Scientist: The target is a NIPSNAP domain-containing protein from Pseudomonadota, possibly just one domain of it, and the design is a helical minibinder.

Target sequence: MIVDERTYTIAPGLLSEYLAEHLRVALPIMRKHLGEPFAYFTTETGELNQFVHLWRYENMADRETRREALYRDADWLDYRRSTGERGWVRHQHNRLLKSLAGAPTALAEGRHDAR

Starting binder: SDDDDNRRDYRLLRRMAALLRRLAAQGDPDFAPAYRAFARVFAPYVDRNRDNPDDADFQQAARLFSRYDQIYDFQQQ

Computed backbone of the complex, before any changes:
């Protein structure tokens, strides 16, 4: 099991607008291909105006397969065209995390099995 | 053998990363299919080596993958 920890830095003053459109439009499309998100956060302190979203995959091959299906979805292409012109995302970064064998799962409430 | 496969795949990943570097620098549309080929080699390589995180070749391959994964990801936004 791997987790893709994605951090998007949003332009100051635009975070609420970005999140509303993400939840309304992007999330349903992503859910179709990637399943339920592992977790969604915004930063409370530290570097502000960041959206942190985590996605669980069985392995790297699973991630590539599902991500490619998402990127070919016509609704995703339409969303990308629309949002690319709005200048919401200043930076994006990710880390691919693997579970520790025998360690506690990361799932406490929004349950995805970490086996 | 797995050691031979790992050495072969590591050398291939390095050559593919060199191509990705050039294509990214040029804004070449061939970056996307080149990245996908790179990811297809990287995926089984990382799965075979996930229990040996201190291996120097693995760590270098992971750094190269991280760089081009982020570029690809940004292009798909």

Where is the site?

Colleague: It spans target helices bearing Met60, Arg63, Glu64, Arg67, Glu68 and Tyr71, and strands bearing Arg6, Tyr8, Gln92 and Asn94. The binder meets it with its second and third helices. All structures and binding changes here are computed, and none is confirmed by measurement. Each step is compared with the template, the best design so far.

Scientist: Binder Asp73 forms salt bridges with target Arg6 and Arg67 and a hydrogen bond with Tyr71. Summarise the binding consequence of Asp73Met.

Colleague: Reduced binding is predicted, and the variant cannot be placed reliably. Methionine has no charge to offer the arginines, which probably explains the loss.

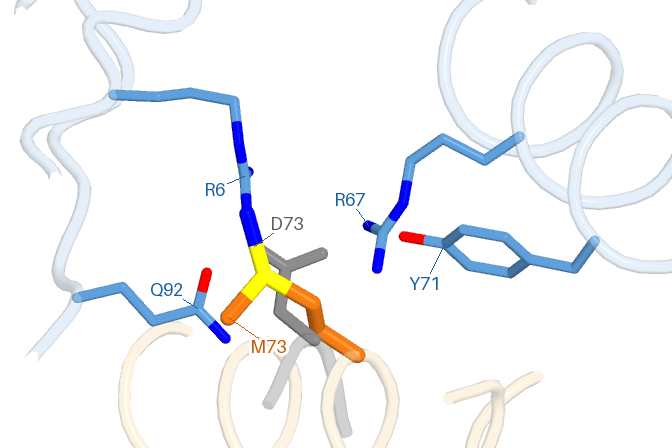
Asp73Met near target Arg6, Arg67 and Tyr71, with the old side chain gray, the new one orange and target residues blue. Throughout, dashed lines are the polar contacts of just the one model drawn; some don't hold up in repeat predictions, and the text doesn't count them.

Scientist: Binder Gln76 rests against target Tyr71 and makes a backbone hydrogen bond with Trp76. Is Gln76Met harmful or helpful?

Colleague: Neither; it is predicted to be roughly neutral. Methionine keeps both contacts, which apparently do not need glutamine's amide.

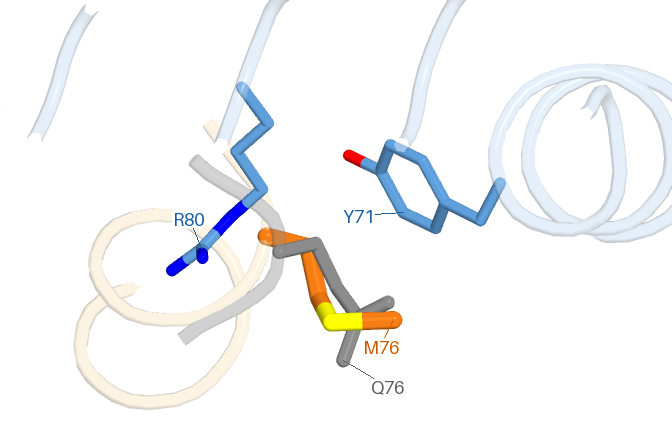
Gln76Met with target Tyr71 and Arg80.

Scientist: Binder Val46 touches target Met60. How's binding affected by Val46Thr?

Colleague: It isn't, really, in the prediction. Threonine has nearly valine's shape and still touches Met60.

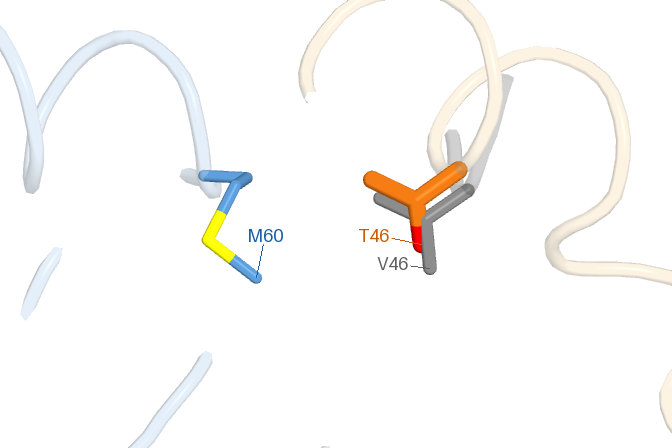
Val46Thr beside target Met60.

Scientist: Summarise the consequence of Val46Leu, at that same Met60 contact.

Colleague: Essentially unaltered binding is expected. Leucine also meets Met60, while binder Asp51 gains a salt bridge with target Lys98 and binder Arg50 presses against that lysine despite their like charges. Position 46 seems tolerant, and Val46 stays.

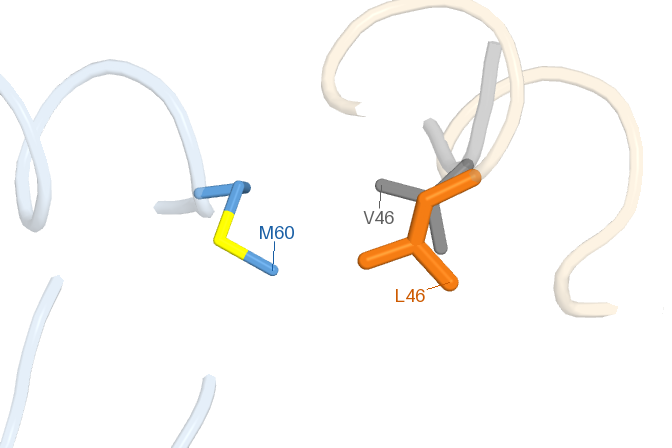
Val46Leu beside target Met60.

Scientist: Binder Asp47 only grazes target Asn59 and Met60. Is Asp47Gln harmful or helpful?

Colleague: Helpful, by prediction, and it enters the template. Glutamine just brushes Asn59, and binder Arg50 now lies against target Lys98. These small contact changes do not really explain the gain.

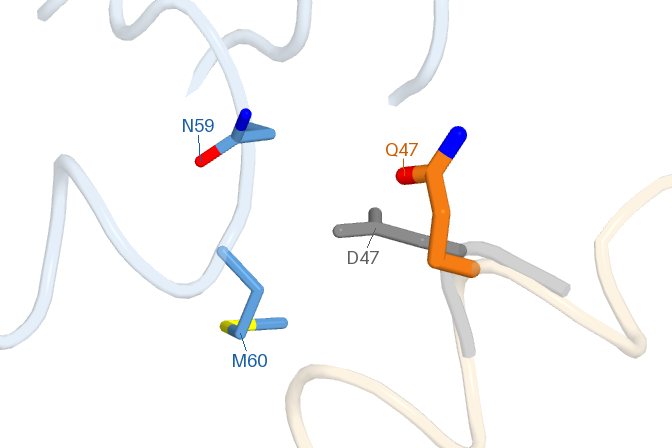
Asp47Gln with target Asn59 and Met60.

Scientist: Binder Arg36 leans on target Glu68. How's binding affected by Arg36Lys?

Colleague: Negatively, the prediction says, so Arg36 stays. Lysine keeps the charge and the contact, and binder Gln76 trades a backbone hydrogen bond with target Arg80 for a side-chain one. The cause is unclear.

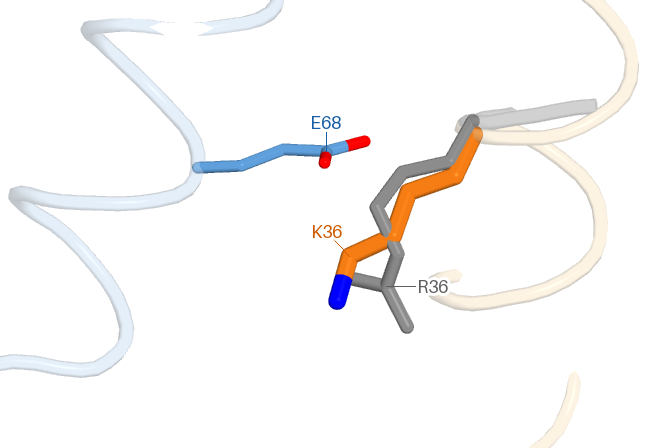
Arg36Lys beside target Glu68.

Scientist: Binder Ala39 sits against target Glu64. Summarise the consequence of Ala39Tyr.

Colleague: Predicted binding is about unaltered, and the template stands. Tyrosine covers Met60 and Glu64 and hydrogen-bonds to Arg63 and the Met60 backbone, while binder Arg40 gains a salt bridge with Glu64. But binder Tyr35, Ala43 and Val46 each lose a contact, so gains and losses may cancel.

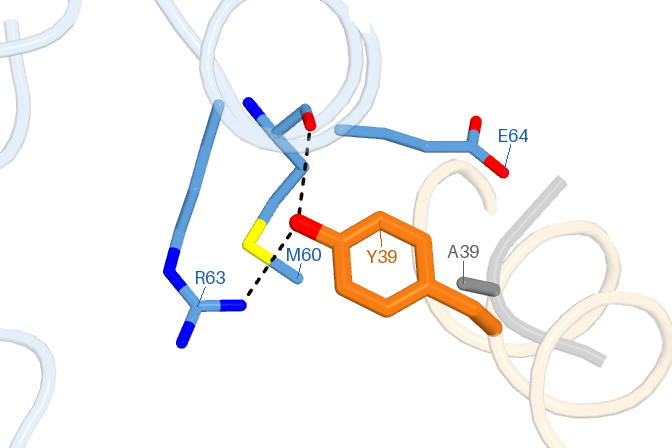
Ala39Tyr with target Met60, Arg63 and Glu64.

Scientist: Binder Gln75 makes a backbone hydrogen bond with target Arg80. Is Gln75Glu harmful or helpful?

Colleague: Very harmful, as modelled, with no dependable placement for the binder. Glutamate is almost the same shape, so its charge is the suspect, though the known contact does not show why.

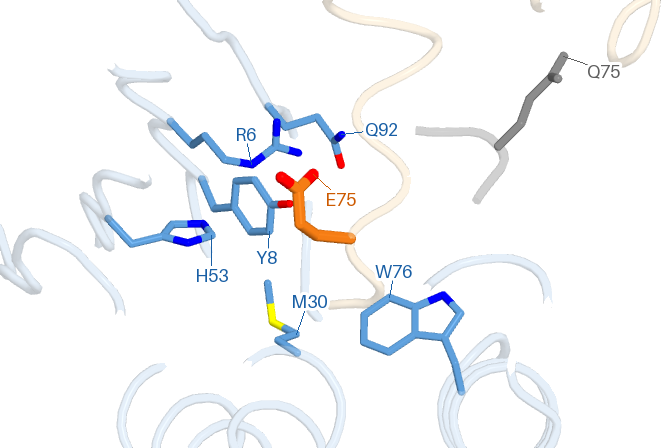
Gln75Glu overlaid on the template's pose, with target Arg6, Tyr8, Trp76 and Gln92.

Scientist: Binder Met16 and Phe58 have no steady target contact, Arg36 touches target Glu68, and Ala39 touches Glu64. How's binding affected by Met16Gln, Arg36Lys, Ala39Tyr and Phe58Tyr together?

Colleague: Positively, in the prediction, and all four are carried forward. Lys36 now forms a salt bridge with Glu68, Tyr39 makes its earlier contacts, and binder Asp73 gains a hydrogen bond with target Asn94. Gln16 and Tyr58 remain without steady contacts. Neither Arg36Lys nor Ala39Tyr helps alone, so context seems to matter, and no single substitution can take the credit.

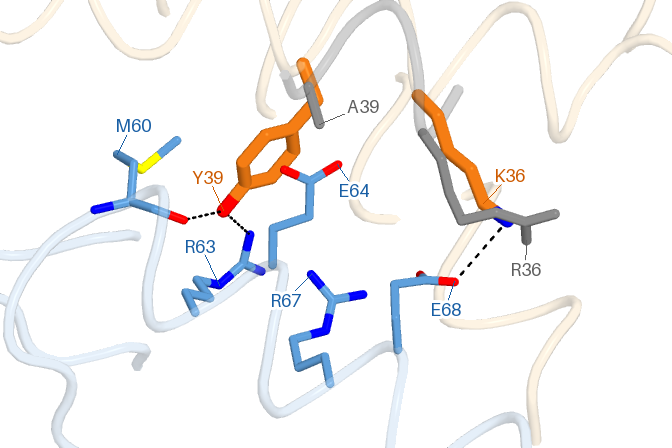
Ala39Tyr and Arg36Lys with target Met60, Arg63, Glu64 and Glu68.

Scientist: Binder Gln70 lies along target His93 and Asn94 and hydrogen-bonds to the Asn94 backbone. Summarise the consequence of Gln70Arg.

Colleague: Reduced binding is expected. Arginine touches Gln92 instead, and both its position and binder Asp73 lose their hydrogen bonds with Asn94. An amide can donate and accept hydrogen bonds, which probably suits this strand better.

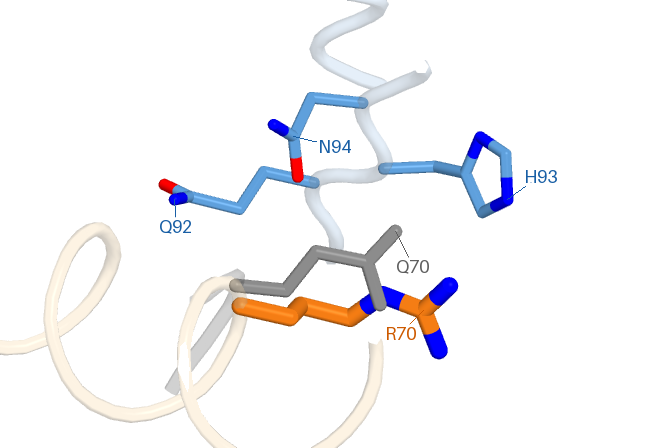
Gln70Arg with target Gln92, His93 and Asn94.

Scientist: Binder Tyr39 contacts target Met60, Arg63 and Glu64, and Asp69 pairs with Arg63 and Asn94. Gln75 has its backbone bond with Arg80, and Gln77 touches Tyr8 and hydrogen-bonds to Gln92. Is combining Tyr39Arg, Asp69Glu, Gln75Phe and Gln77Met harmful or helpful?

Colleague: It is predicted to be very harmful, and no credible complex emerges. Arg39 might be repelled by target Arg63, and Met77 gives up a hydrogen-bonding amide, but the four effects cannot be separated.

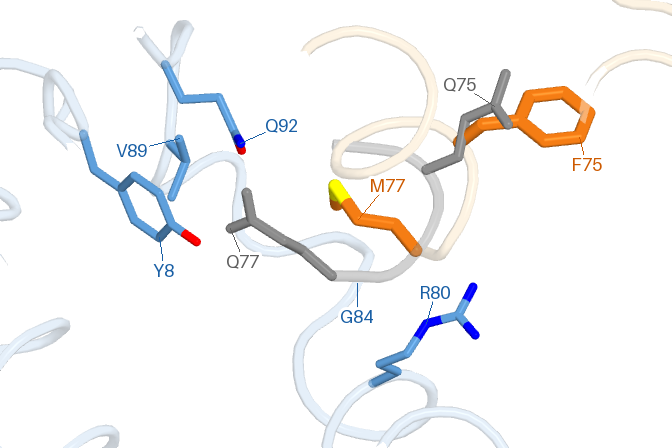
Gln77Met and Gln75Phe overlaid on the template's pose, with target Tyr8, Arg80 and Gln92.

Scientist: Binder Asp69 has a salt bridge with target Arg63 and a hydrogen bond with Asn94. How's binding affected by Asp69Met?

Colleague: Positively, by prediction, and Met69 joins the template. It nestles against Asn94 and Leu96, the latter no longer touched by binder Phe65. Binder Phe74 gains contact with target His91, and Asp73 loses its Tyr71 bond but gains a backbone bond with Gln92. A flexible nonpolar chain plausibly suits the leucine, and with Asp73 pairing with Arg63, the old charge may be dispensable.

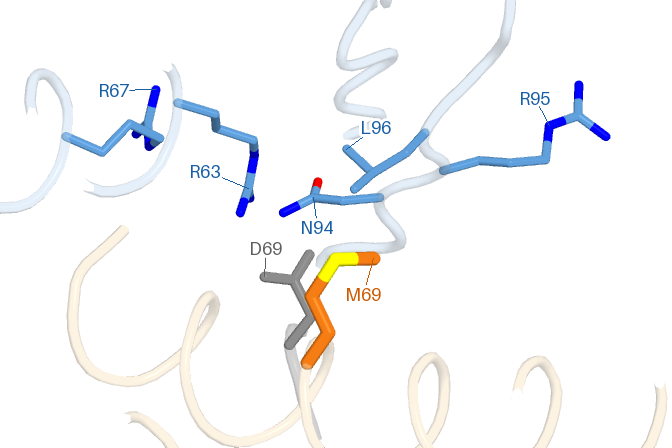
Asp69Met with target Arg63, Asn94 and Leu96.

Scientist: Binder Asp73 now bridges target Arg6 and Arg63 and hydrogen-bonds with Gln92 and Asn94, though it sits near the like-charged Asp4. Summarise the consequence of Asp73Trp.

Colleague: Greatly reduced binding is predicted, without a trustworthy pose. Like methionine, tryptophan removes the charge that the arginines probably need, and its bulk may add crowding.

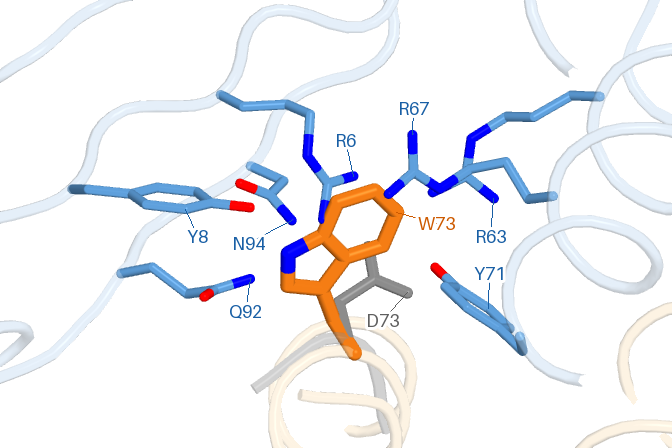
Asp73Trp overlaid on the template's pose, with target Arg6, Arg63, Gln92 and Asn94.

Scientist: Binder Tyr39 contacts target Met60, Arg63 and Glu64, Arg50 touches Lys98, Ala61 has no steady partner, and Gln70 meets His93 and Asn94. Is combining Tyr39Ala, Arg50Pro, Ala61Val and Gln70Asn harmful or helpful?

Colleague: Very harmful, as computed. Ala39 scarcely reaches Glu64, and Asn70 keeps the Asn94 bond but not the His93 contact. Pro50 has a backbone bond with Lys98, and Val61 finds no steady partner. Binder Arg40 and Asp51 lose their salt bridges. Losing the ring or distorting the helix with proline could each contribute.

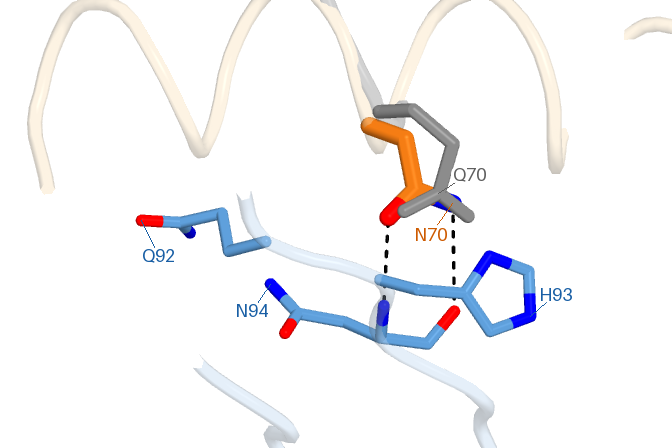
Gln70Asn with target Gln92, His93 and Asn94.

Scientist: Binder Phe74 rests on target His91 and Gln92. How's binding affected by Phe74Tyr?

Colleague: Very negatively, in the prediction. Tyrosine keeps only Gln92, and binder Asp51, Gln70 and Gln77 each lose a contact. The added hydroxyl may not fit against the strand, shifting the whole binder.

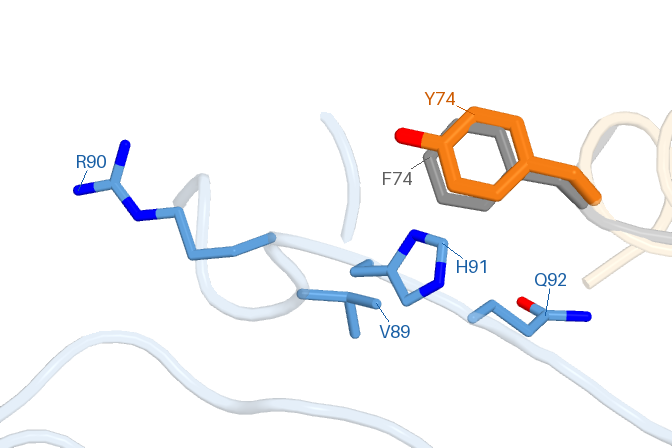
Phe74Tyr with target Val89, Arg90, His91 and Gln92.

Scientist: Binder Arg50 lies against target Lys98, positive beside positive. Summarise the consequence of Arg50Val.

Colleague: Reduced binding is expected. Valine still touches Lys98 and removes the like charge, but binder Asp51 loses its salt bridge there, as in the variant containing Pro50. Arginine may help position that neighbour, and it favors a helix more than valine does.

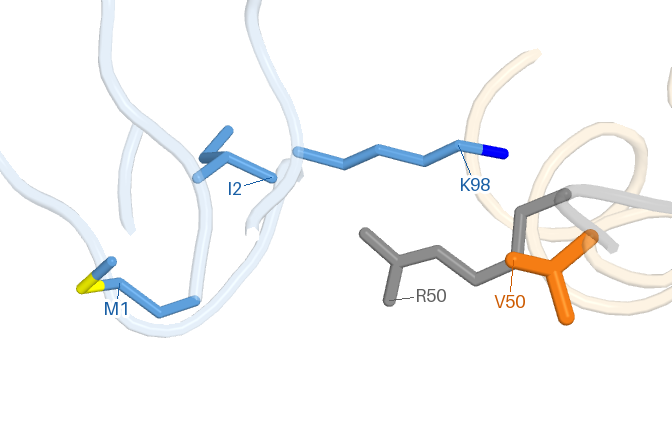
Arg50Val with target Met1, Ile2 and Lys98.

Scientist: Binder Lys36 and Arg40 form salt bridges with target Glu68 and Glu64, Tyr72 hydrogen-bonds to Glu68 and touches Tyr71, and Phe74 meets His91 and Gln92. Is combining Lys36Thr, Arg40Ile, Tyr72Asp and Phe74Tyr harmful or helpful?

Colleague: Very harmful by prediction, with the binder's position uncertain. Both glutamates lose their positive partners, and Asp72 could repel Glu68. However, Phe74Tyr is very damaging alone, so the share of the others is unknown.

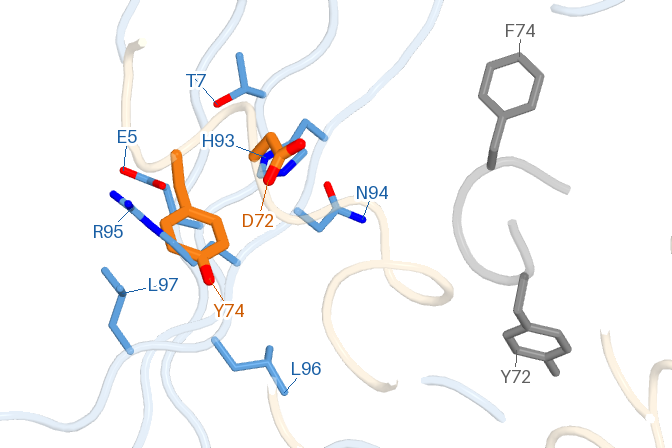
Phe74Tyr and Tyr72Asp overlaid on the template's pose, with target His93, Asn94, Arg95 and Leu96.

Scientist: Which design is best overall?

Colleague: The template carrying Met16Gln, Arg36Lys, Ala39Tyr, Asp47Gln, Phe58Tyr and Asp69Met. It is predicted to bind far better than the start, with a confidently modelled interface.

Final binder: SDDDDNRRDYRLLRRQAALLRRLAAQGDPDFAPAYKAFYRVFAPYVQRNRDNPDDADYQQAARLFSRYMQIYDFQQQ

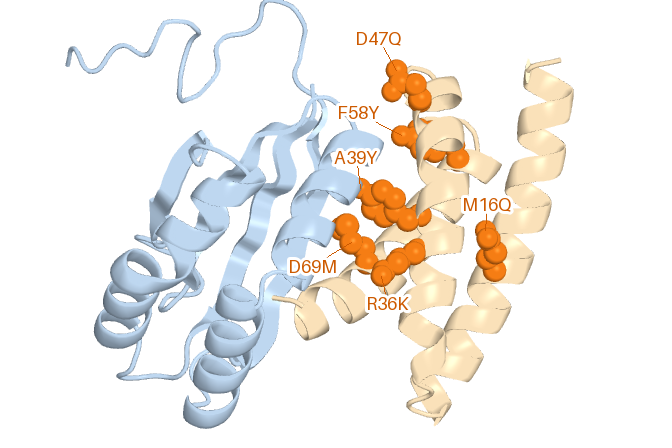
The final complex, with the target pale blue, the binder pale orange and side chains that differ from the start as orange spheres.

Scientist: So what does this target want from a binder?

Colleague: Along the third helix, the predictions favor aspartate at binder position 73, facing the target's arginines, and methionine over aspartate at 69, against Leu96. They favor glutamine at 70, bonded to the Asn94 backbone, and phenylalanine at 74, on His91 and Gln92.

In the best model, binder Tyr39, Phe42, Ala43 and Phe65 surround target Met60, while Lys36 and Arg40 pair with Glu68 and Glu64. Support for Lys36 and Tyr39 comes only from a combined step. Glutamine is preferred over aspartate at 47, and positions 46 and 76 tolerate the substitutions tried.

The predictions argue against nonpolar residues at 73, arginine at 70, tyrosine at 74, glutamate at 75 and valine at 50. Even an added hydroxyl or a new charge on the same shape can be costly here.